A binder for this site on a YhcH/YjgK/YiaL family protein from an unclassified Veillonella faces a mixed chemical problem. Strands and loops present glycines, exposed backbone, aromatic rings and charged side chains close together, and any polar group that gets covered needs a partner to replace water.

The target sequence is: MIYQNIAIDYTQFRYPKAVERALEFLKAHDFTTFAGGRYPIEGDLMYANVDIVNTRVYEETKIEGHKDYMDVQFLVAGEEQMEILIRQTFPDVVEAYDDKDCYFYDPTESGTVKIDVRPGDYCIFYPGELHRTLIAPNEVQEIRKVVVKIHKSLLAE

The starting minibinder, 63 residues long, is: KKPPLDEEDVDFFAEQLRKAIEQFGPELAAEEAMKENLRYAFEQKGWYYSEEDAERVIARVRQ

All structures and changes in binding described here are computed predictions, not experimental observations. The binder's first helix lies against target T33, F34 and Y39, while its second runs past target R38 toward D51 and K100. Each design is made from, and compared with, the best so far, called the parent sequence.

The first design makes three edits in the second helix: A41Q, E43I and Q44E. Binder A41 grazes target G36 and G37, E43 forms a salt bridge with target K100, and Q44 hydrogen-bonds to the backbone of target V50 and I52. The design underperforms badly in silico. Q41 gains a backbone hydrogen bond to target G36, but the salt bridge and Q44's bonds disappear, losses that probably outweigh the gain.

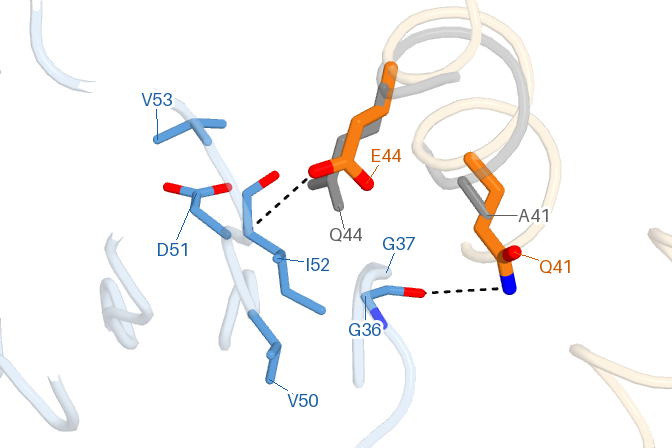
Q44E and A41Q near target G36, V50 and I52, with old side chains gray, new ones orange and target residues blue. Throughout, dashed lines are the polar contacts of just the one model drawn; the description keeps to bonds found in a majority of the models.

Next come Q23G, N37W and Q44T. In the first helix, Q23 hydrogen-bonds to target T33 and rests on F34; in the second, N37 bonds to the backbone of target R38, and Q44 to that of V50 and I52. Predicted binding is about unchanged, and the parent sequence stays. G23 and T44 make no lasting contact, while W37 covers target G36, G37 and Y39 and hydrogen-bonds to Y39. The ring may offset the other losses.

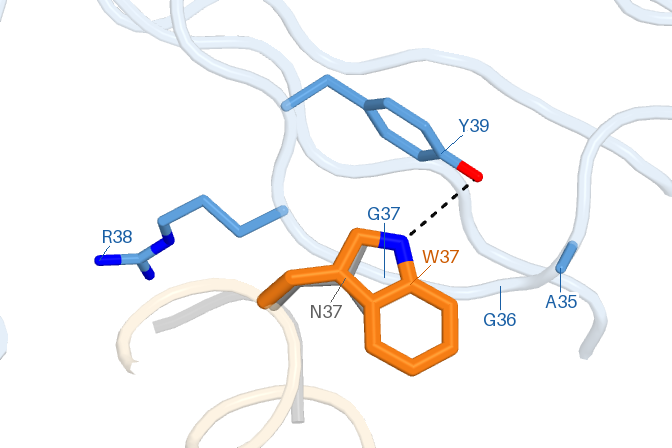
N37W beside the target stretch from A35 to Y39.

Q23F, N37M and Y40L replace the binder's hydrogen-bonding partners for target T33, R38 and D51, respectively. Together they are expected to hurt greatly. No reliable binding arrangement emerges, possibly because these nonpolar side chains cannot make the old bonds.

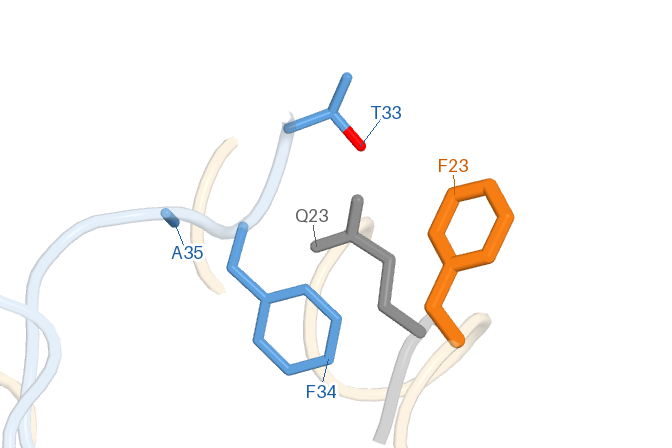
Q23F, overlaid on the parent pose, near target T33, F34 and A35.

Y40Q alone changes a second-helix tyrosine that lies against target G37, R38 and N49 and both contacts and hydrogen-bonds to D51. This design outperforms in silico and becomes the parent sequence. Glutamine keeps the hydrogen bond and most of the packing, suggesting that a slimmer polar side chain suits this polar patch.

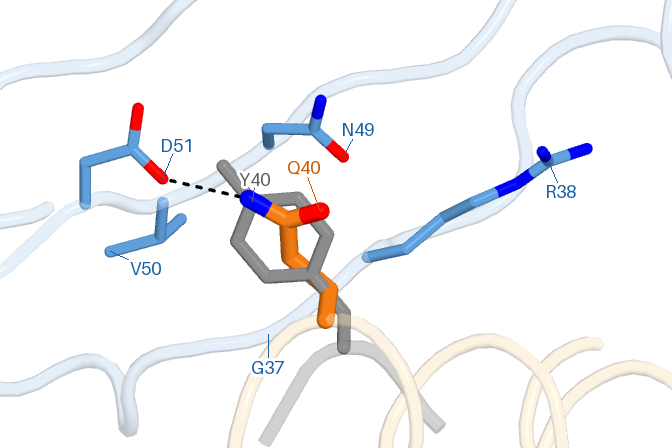
Y40Q among target G37, R38, N49 and D51.

N37L exchanges the amide that bonds to the backbone of target R38 for a hydrocarbon of similar size. In silico it underperforms by a wide margin. The binder cannot be placed with confidence; leucine presumably gives up the bond without supplying enough packing in return.

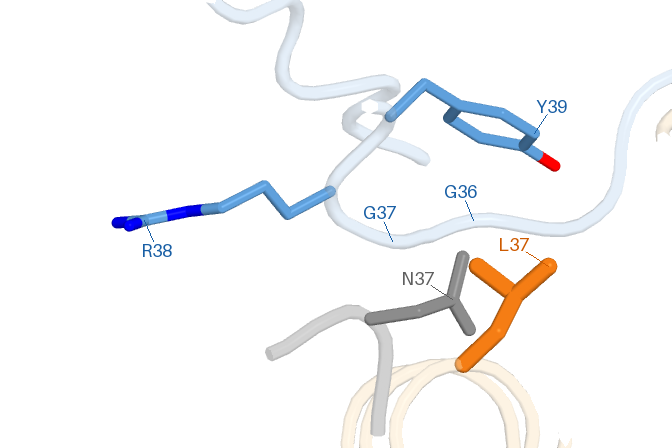
N37L next to target G36, G37, R38 and Y39.

In the binder's connecting loop, E27P replaces a glutamate that only brushes target P40. The edit is expected to hurt. Proline brushes the same residue, so the contacts offer no explanation, although its constrained backbone might suit the loop poorly.

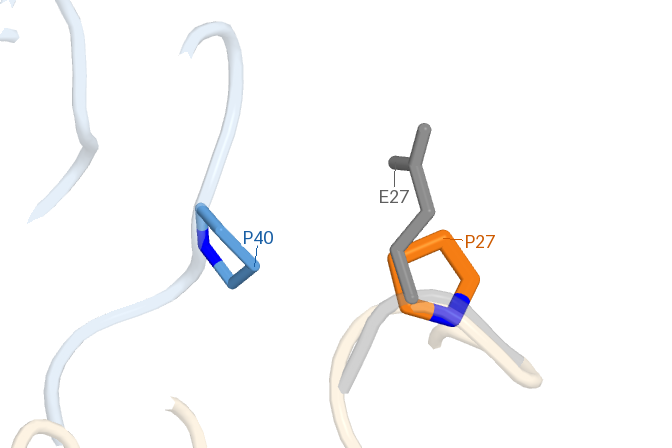
E27P beside target P40.

Another design combines E27F, A41R and Q44Y. Binder E27 and A41 touch the target only lightly, whereas Q44 rests on target G36 and bonds to D51 and the backbone of V50 and I52. The combination underperforms severely in silico and yields no dependable pose. Crowding by larger side chains and loss of the glutamine's bonds are both plausible causes.

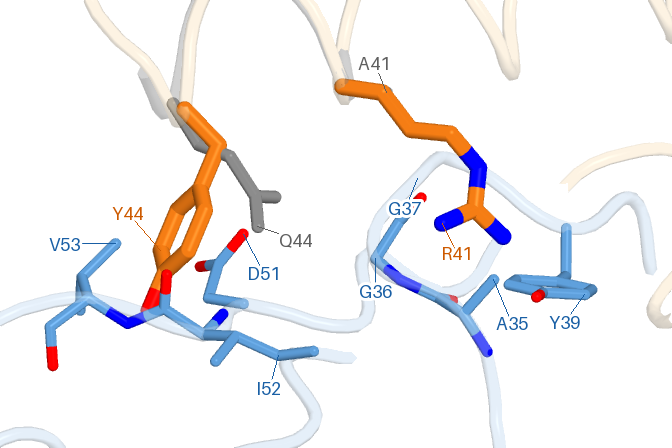
Q44Y and A41R, overlaid on the parent pose, near target G36, G37, D51 and I52.

L28F, E36F and E43Q alter a loop leucine that rests on target Y39 and the glutamates paired with target R38 and K100. These edits are expected to hurt substantially. The bound arrangement becomes uncertain, and the effect of removing the charges cannot be separated from that of enlarging the loop residue.

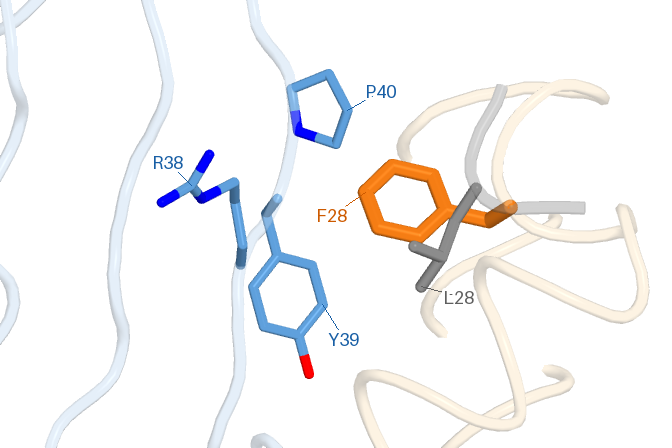
L28F near target R38, Y39 and P40.

N37F puts an aromatic ring in place of the asparagine bonded to the backbone of target R38. It outperforms the parent sequence in silico and is carried forward. F37 spreads across target A35, G36, G37, R38 and Y39, and binder Q16 now meets target A35. Glycines leave the backbone accessible, and a flat ring probably covers it in a way leucine cannot, consistent with the earlier tryptophan.

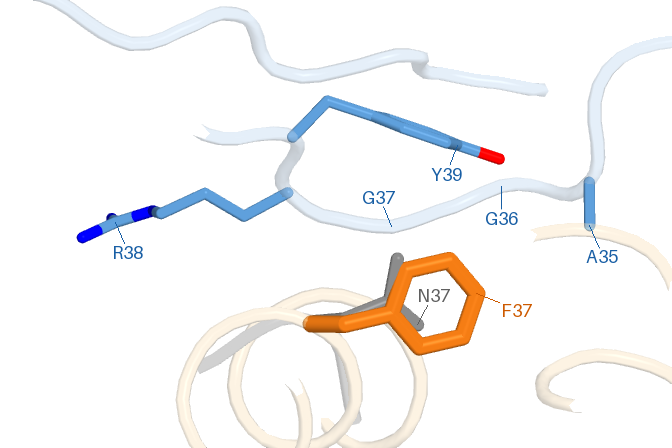
N37F along target A35, G36, G37, R38 and Y39.

Q23N shortens the first-helix amide that contacts target F34 and bonds to both the side chain and backbone of T33. The edit is neutral in silico and is not kept. Asparagine retains the backbone bond and the packing, so the side-chain bond seems dispensable.

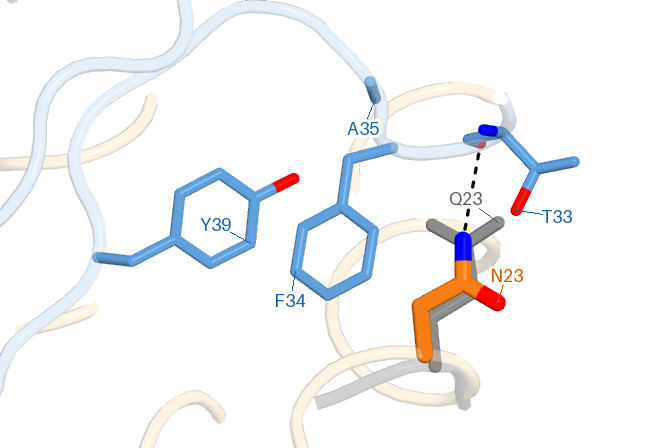
Q23N with target T33, F34, A35 and Y39.

F37V trades the ring lying across target A35 to Y39 for a small branched side chain. This is expected to hurt sharply, and no trustworthy pose results. Valine likely lacks both the breadth of phenylalanine and the hydrogen bonding of asparagine.

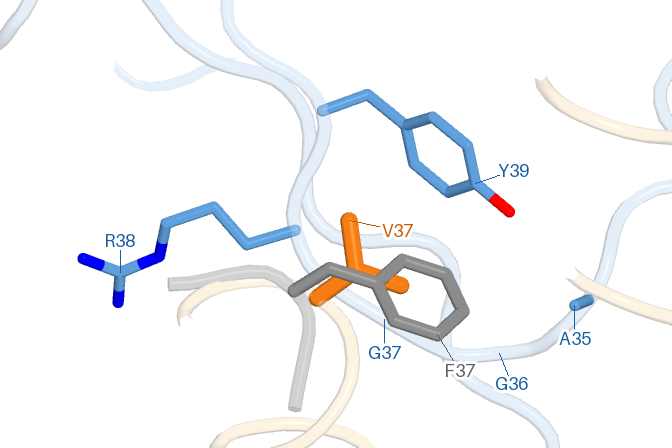
F37V facing target residues A35 through Y39.

Consider Q23S, L28E and E36R together. Binder Q23 contacts target T33 and F34, L28 leans on target Y39, and E36 pairs with target R38. The design underperforms heavily in silico, with its placement unresolved. Arginine could repel target R38, and glutamate could be costly to bury against Y39, but neither effect is isolated.

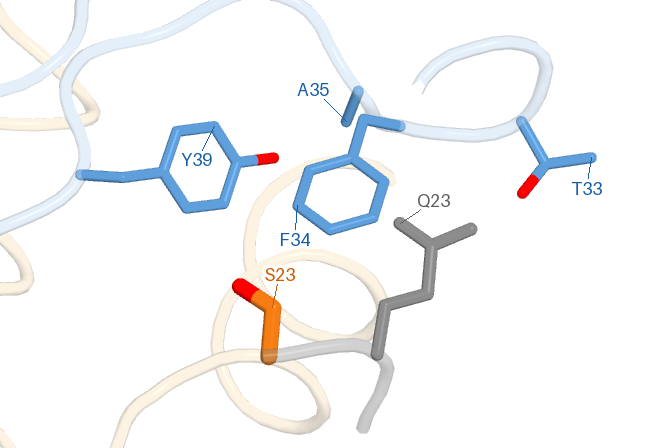
Q23S, overlaid on the parent pose, near target T33, F34 and Y39.

Q16F changes the first-helix glutamine that sits against target A35. The edit is expected to hurt a great deal. With no credible pose, contacts cannot tell us why, though a rigid ring may fit poorly here.

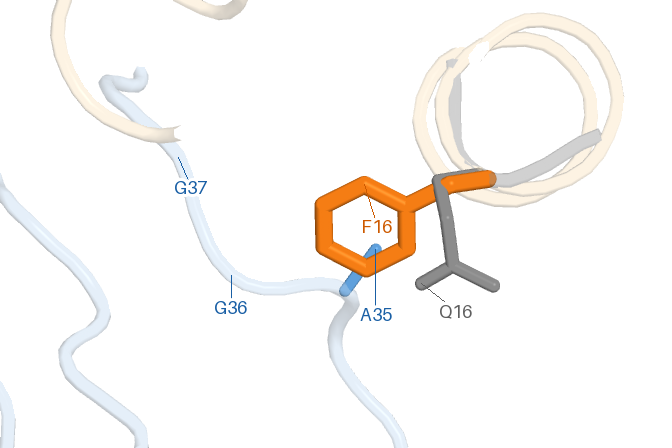
Q16F, overlaid on the parent pose, beside target A35, G36 and G37.

A33H enlarges a second-helix alanine that just reaches target P40. It is expected neither to help nor to hurt, and alanine stays. Histidine settles against that proline, but binder F24 loses contact with target H29 and binder E36 approaches the like-charged target D44. Gains and costs may cancel.

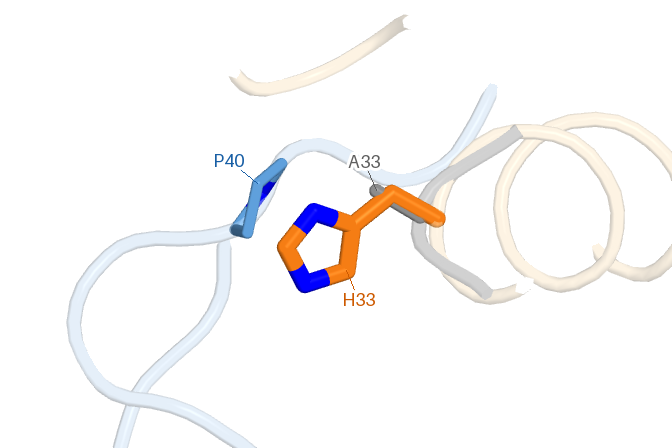
A33H next to target P40.

E32K, E36L and Q40N follow one face of the second helix. Binder E32 has no stable contact, E36 pairs with target R38, and Q40 touches target G37, R38 and N49 while bonding to D51. The design outperforms in silico, and all three edits enter the parent sequence. K32 forms a salt bridge with target D44, L36 lies against target R38, and N40 keeps only the packing on target G37 and R38. Better charge matching near target D44 may outweigh the lost bonds, although no single edit can take the credit.

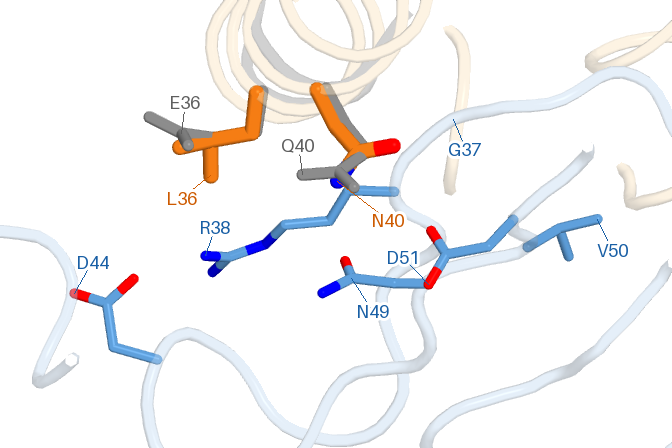
Q40N and E36L with target G37, R38, D44, N49 and D51.

F24A, N40Y and Q44M involve both helices. Binder F24 nestles among target F25, H29, Y39 and P40, N40 touches target G37 and R38, and Q44 bonds to target V50, D51 and I52. In silico this design underperforms by far. The binder shifts: A24 and M44 lose steady contact, Y40 merely skims target H29, and K32 and L36 leave their partners. Since tyrosine at position 40 was compatible with the original pose, losing F24, Q44 or both seems the likelier cause.

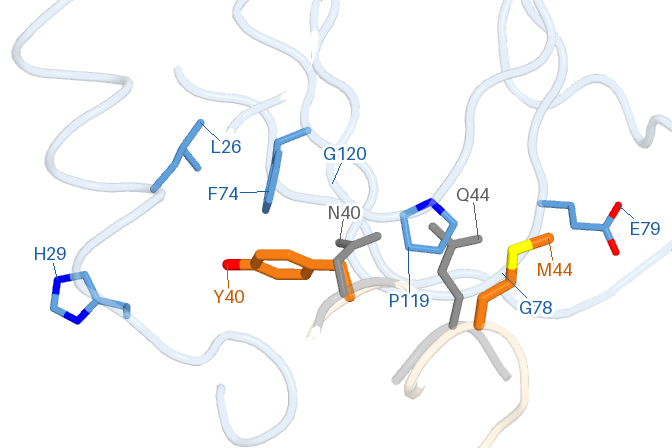
Q44M and N40Y, with the parent binder overlaid on the new pose, near target L26, H29, F74 and E79.

E27I revisits the loop glutamate, which now rests against target P40. The computed result is level with the parent sequence, which is retained. Isoleucine makes the same contact, suggesting that the charge matters little, while binder Q44 loses its bond to target D51.

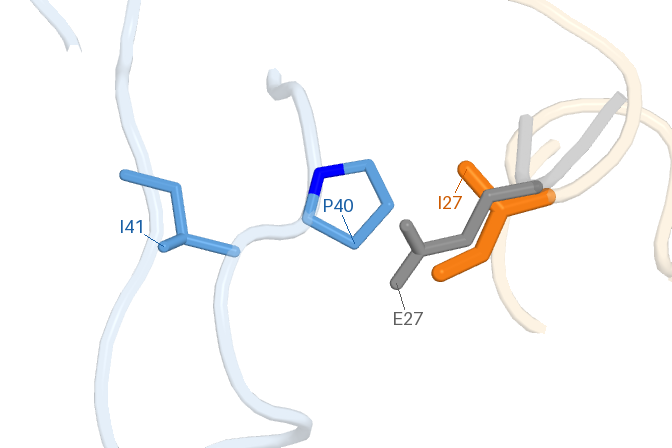
E27I beside target P40 and I41.

E27D keeps the charge of that same neighbor of target P40 but shortens its reach. It makes no appreciable difference in silico and is not adopted. Aspartate hardly reaches the proline, and binder N40 gains a hydrogen bond to target N49. Close packing at position 27 appears optional.

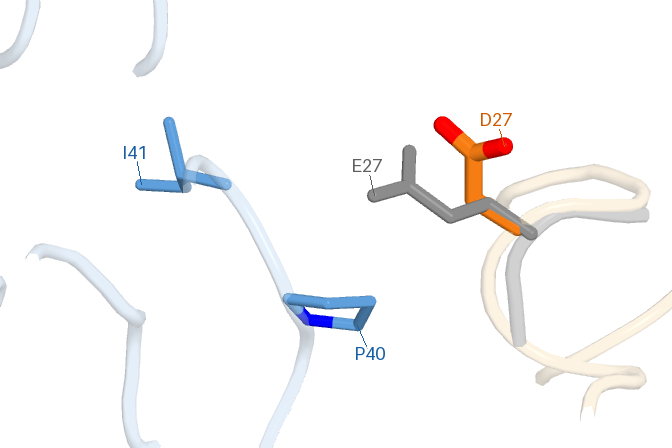
E27D near target P40 and I41.

Q23T places a short, branched alcohol where glutamine bonds to target T33 and touches F34. Predicted binding holds about steady, and glutamine stays. Threonine keeps only the contact with target F34, implying that these hydrogen bonds add little net benefit.

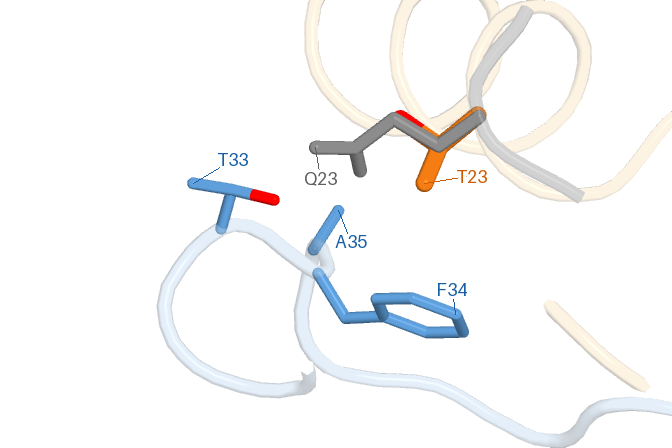
Q23T with target T33, F34 and A35.

The best design overall carries E32K, E36L, N37F and Y40N, and it greatly outperforms the starting binder in silico, with a confidently predicted interface.

Its sequence is: KKPPLDEEDVDFFAEQLRKAIEQFGPELAAEKAMKLFLRNAFEQKGWYYSEEDAERVIARVRQ

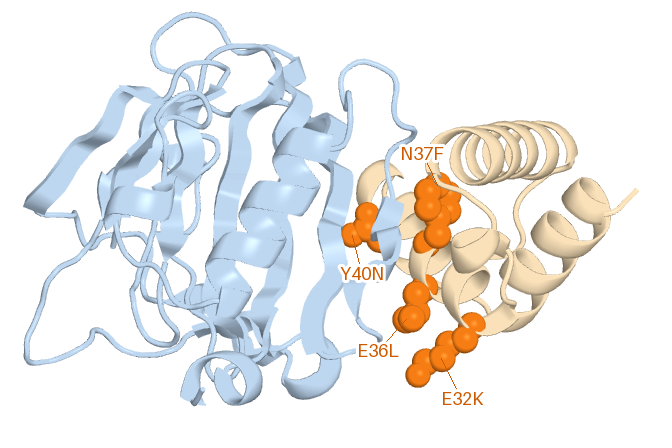
The final complex, with the target pale blue, the binder pale orange and side chains that differ from the start as orange spheres.

For this target, the predictions favor a flat aromatic side chain at binder position 37, covering the glycine-rich stretch from target A35 to Y39. They favor a polar amide at position 40 and, as a set with asparagine there, lysine at 32 facing target D44 and leucine at 36 against target R38. They also support keeping hydrophobic F24 and L28 around target Y39, acidic E43 near target K100, and the Q44 amide on the backbone of target V50 and I52, though this evidence comes from combined edits. Binder positions 23, 27 and 33 tolerate some variation. The choices to avoid, according to the predictions, are leucine or valine at 37, phenylalanine at 16, proline at 27, and stripping several established contacts at once without supplying new ones.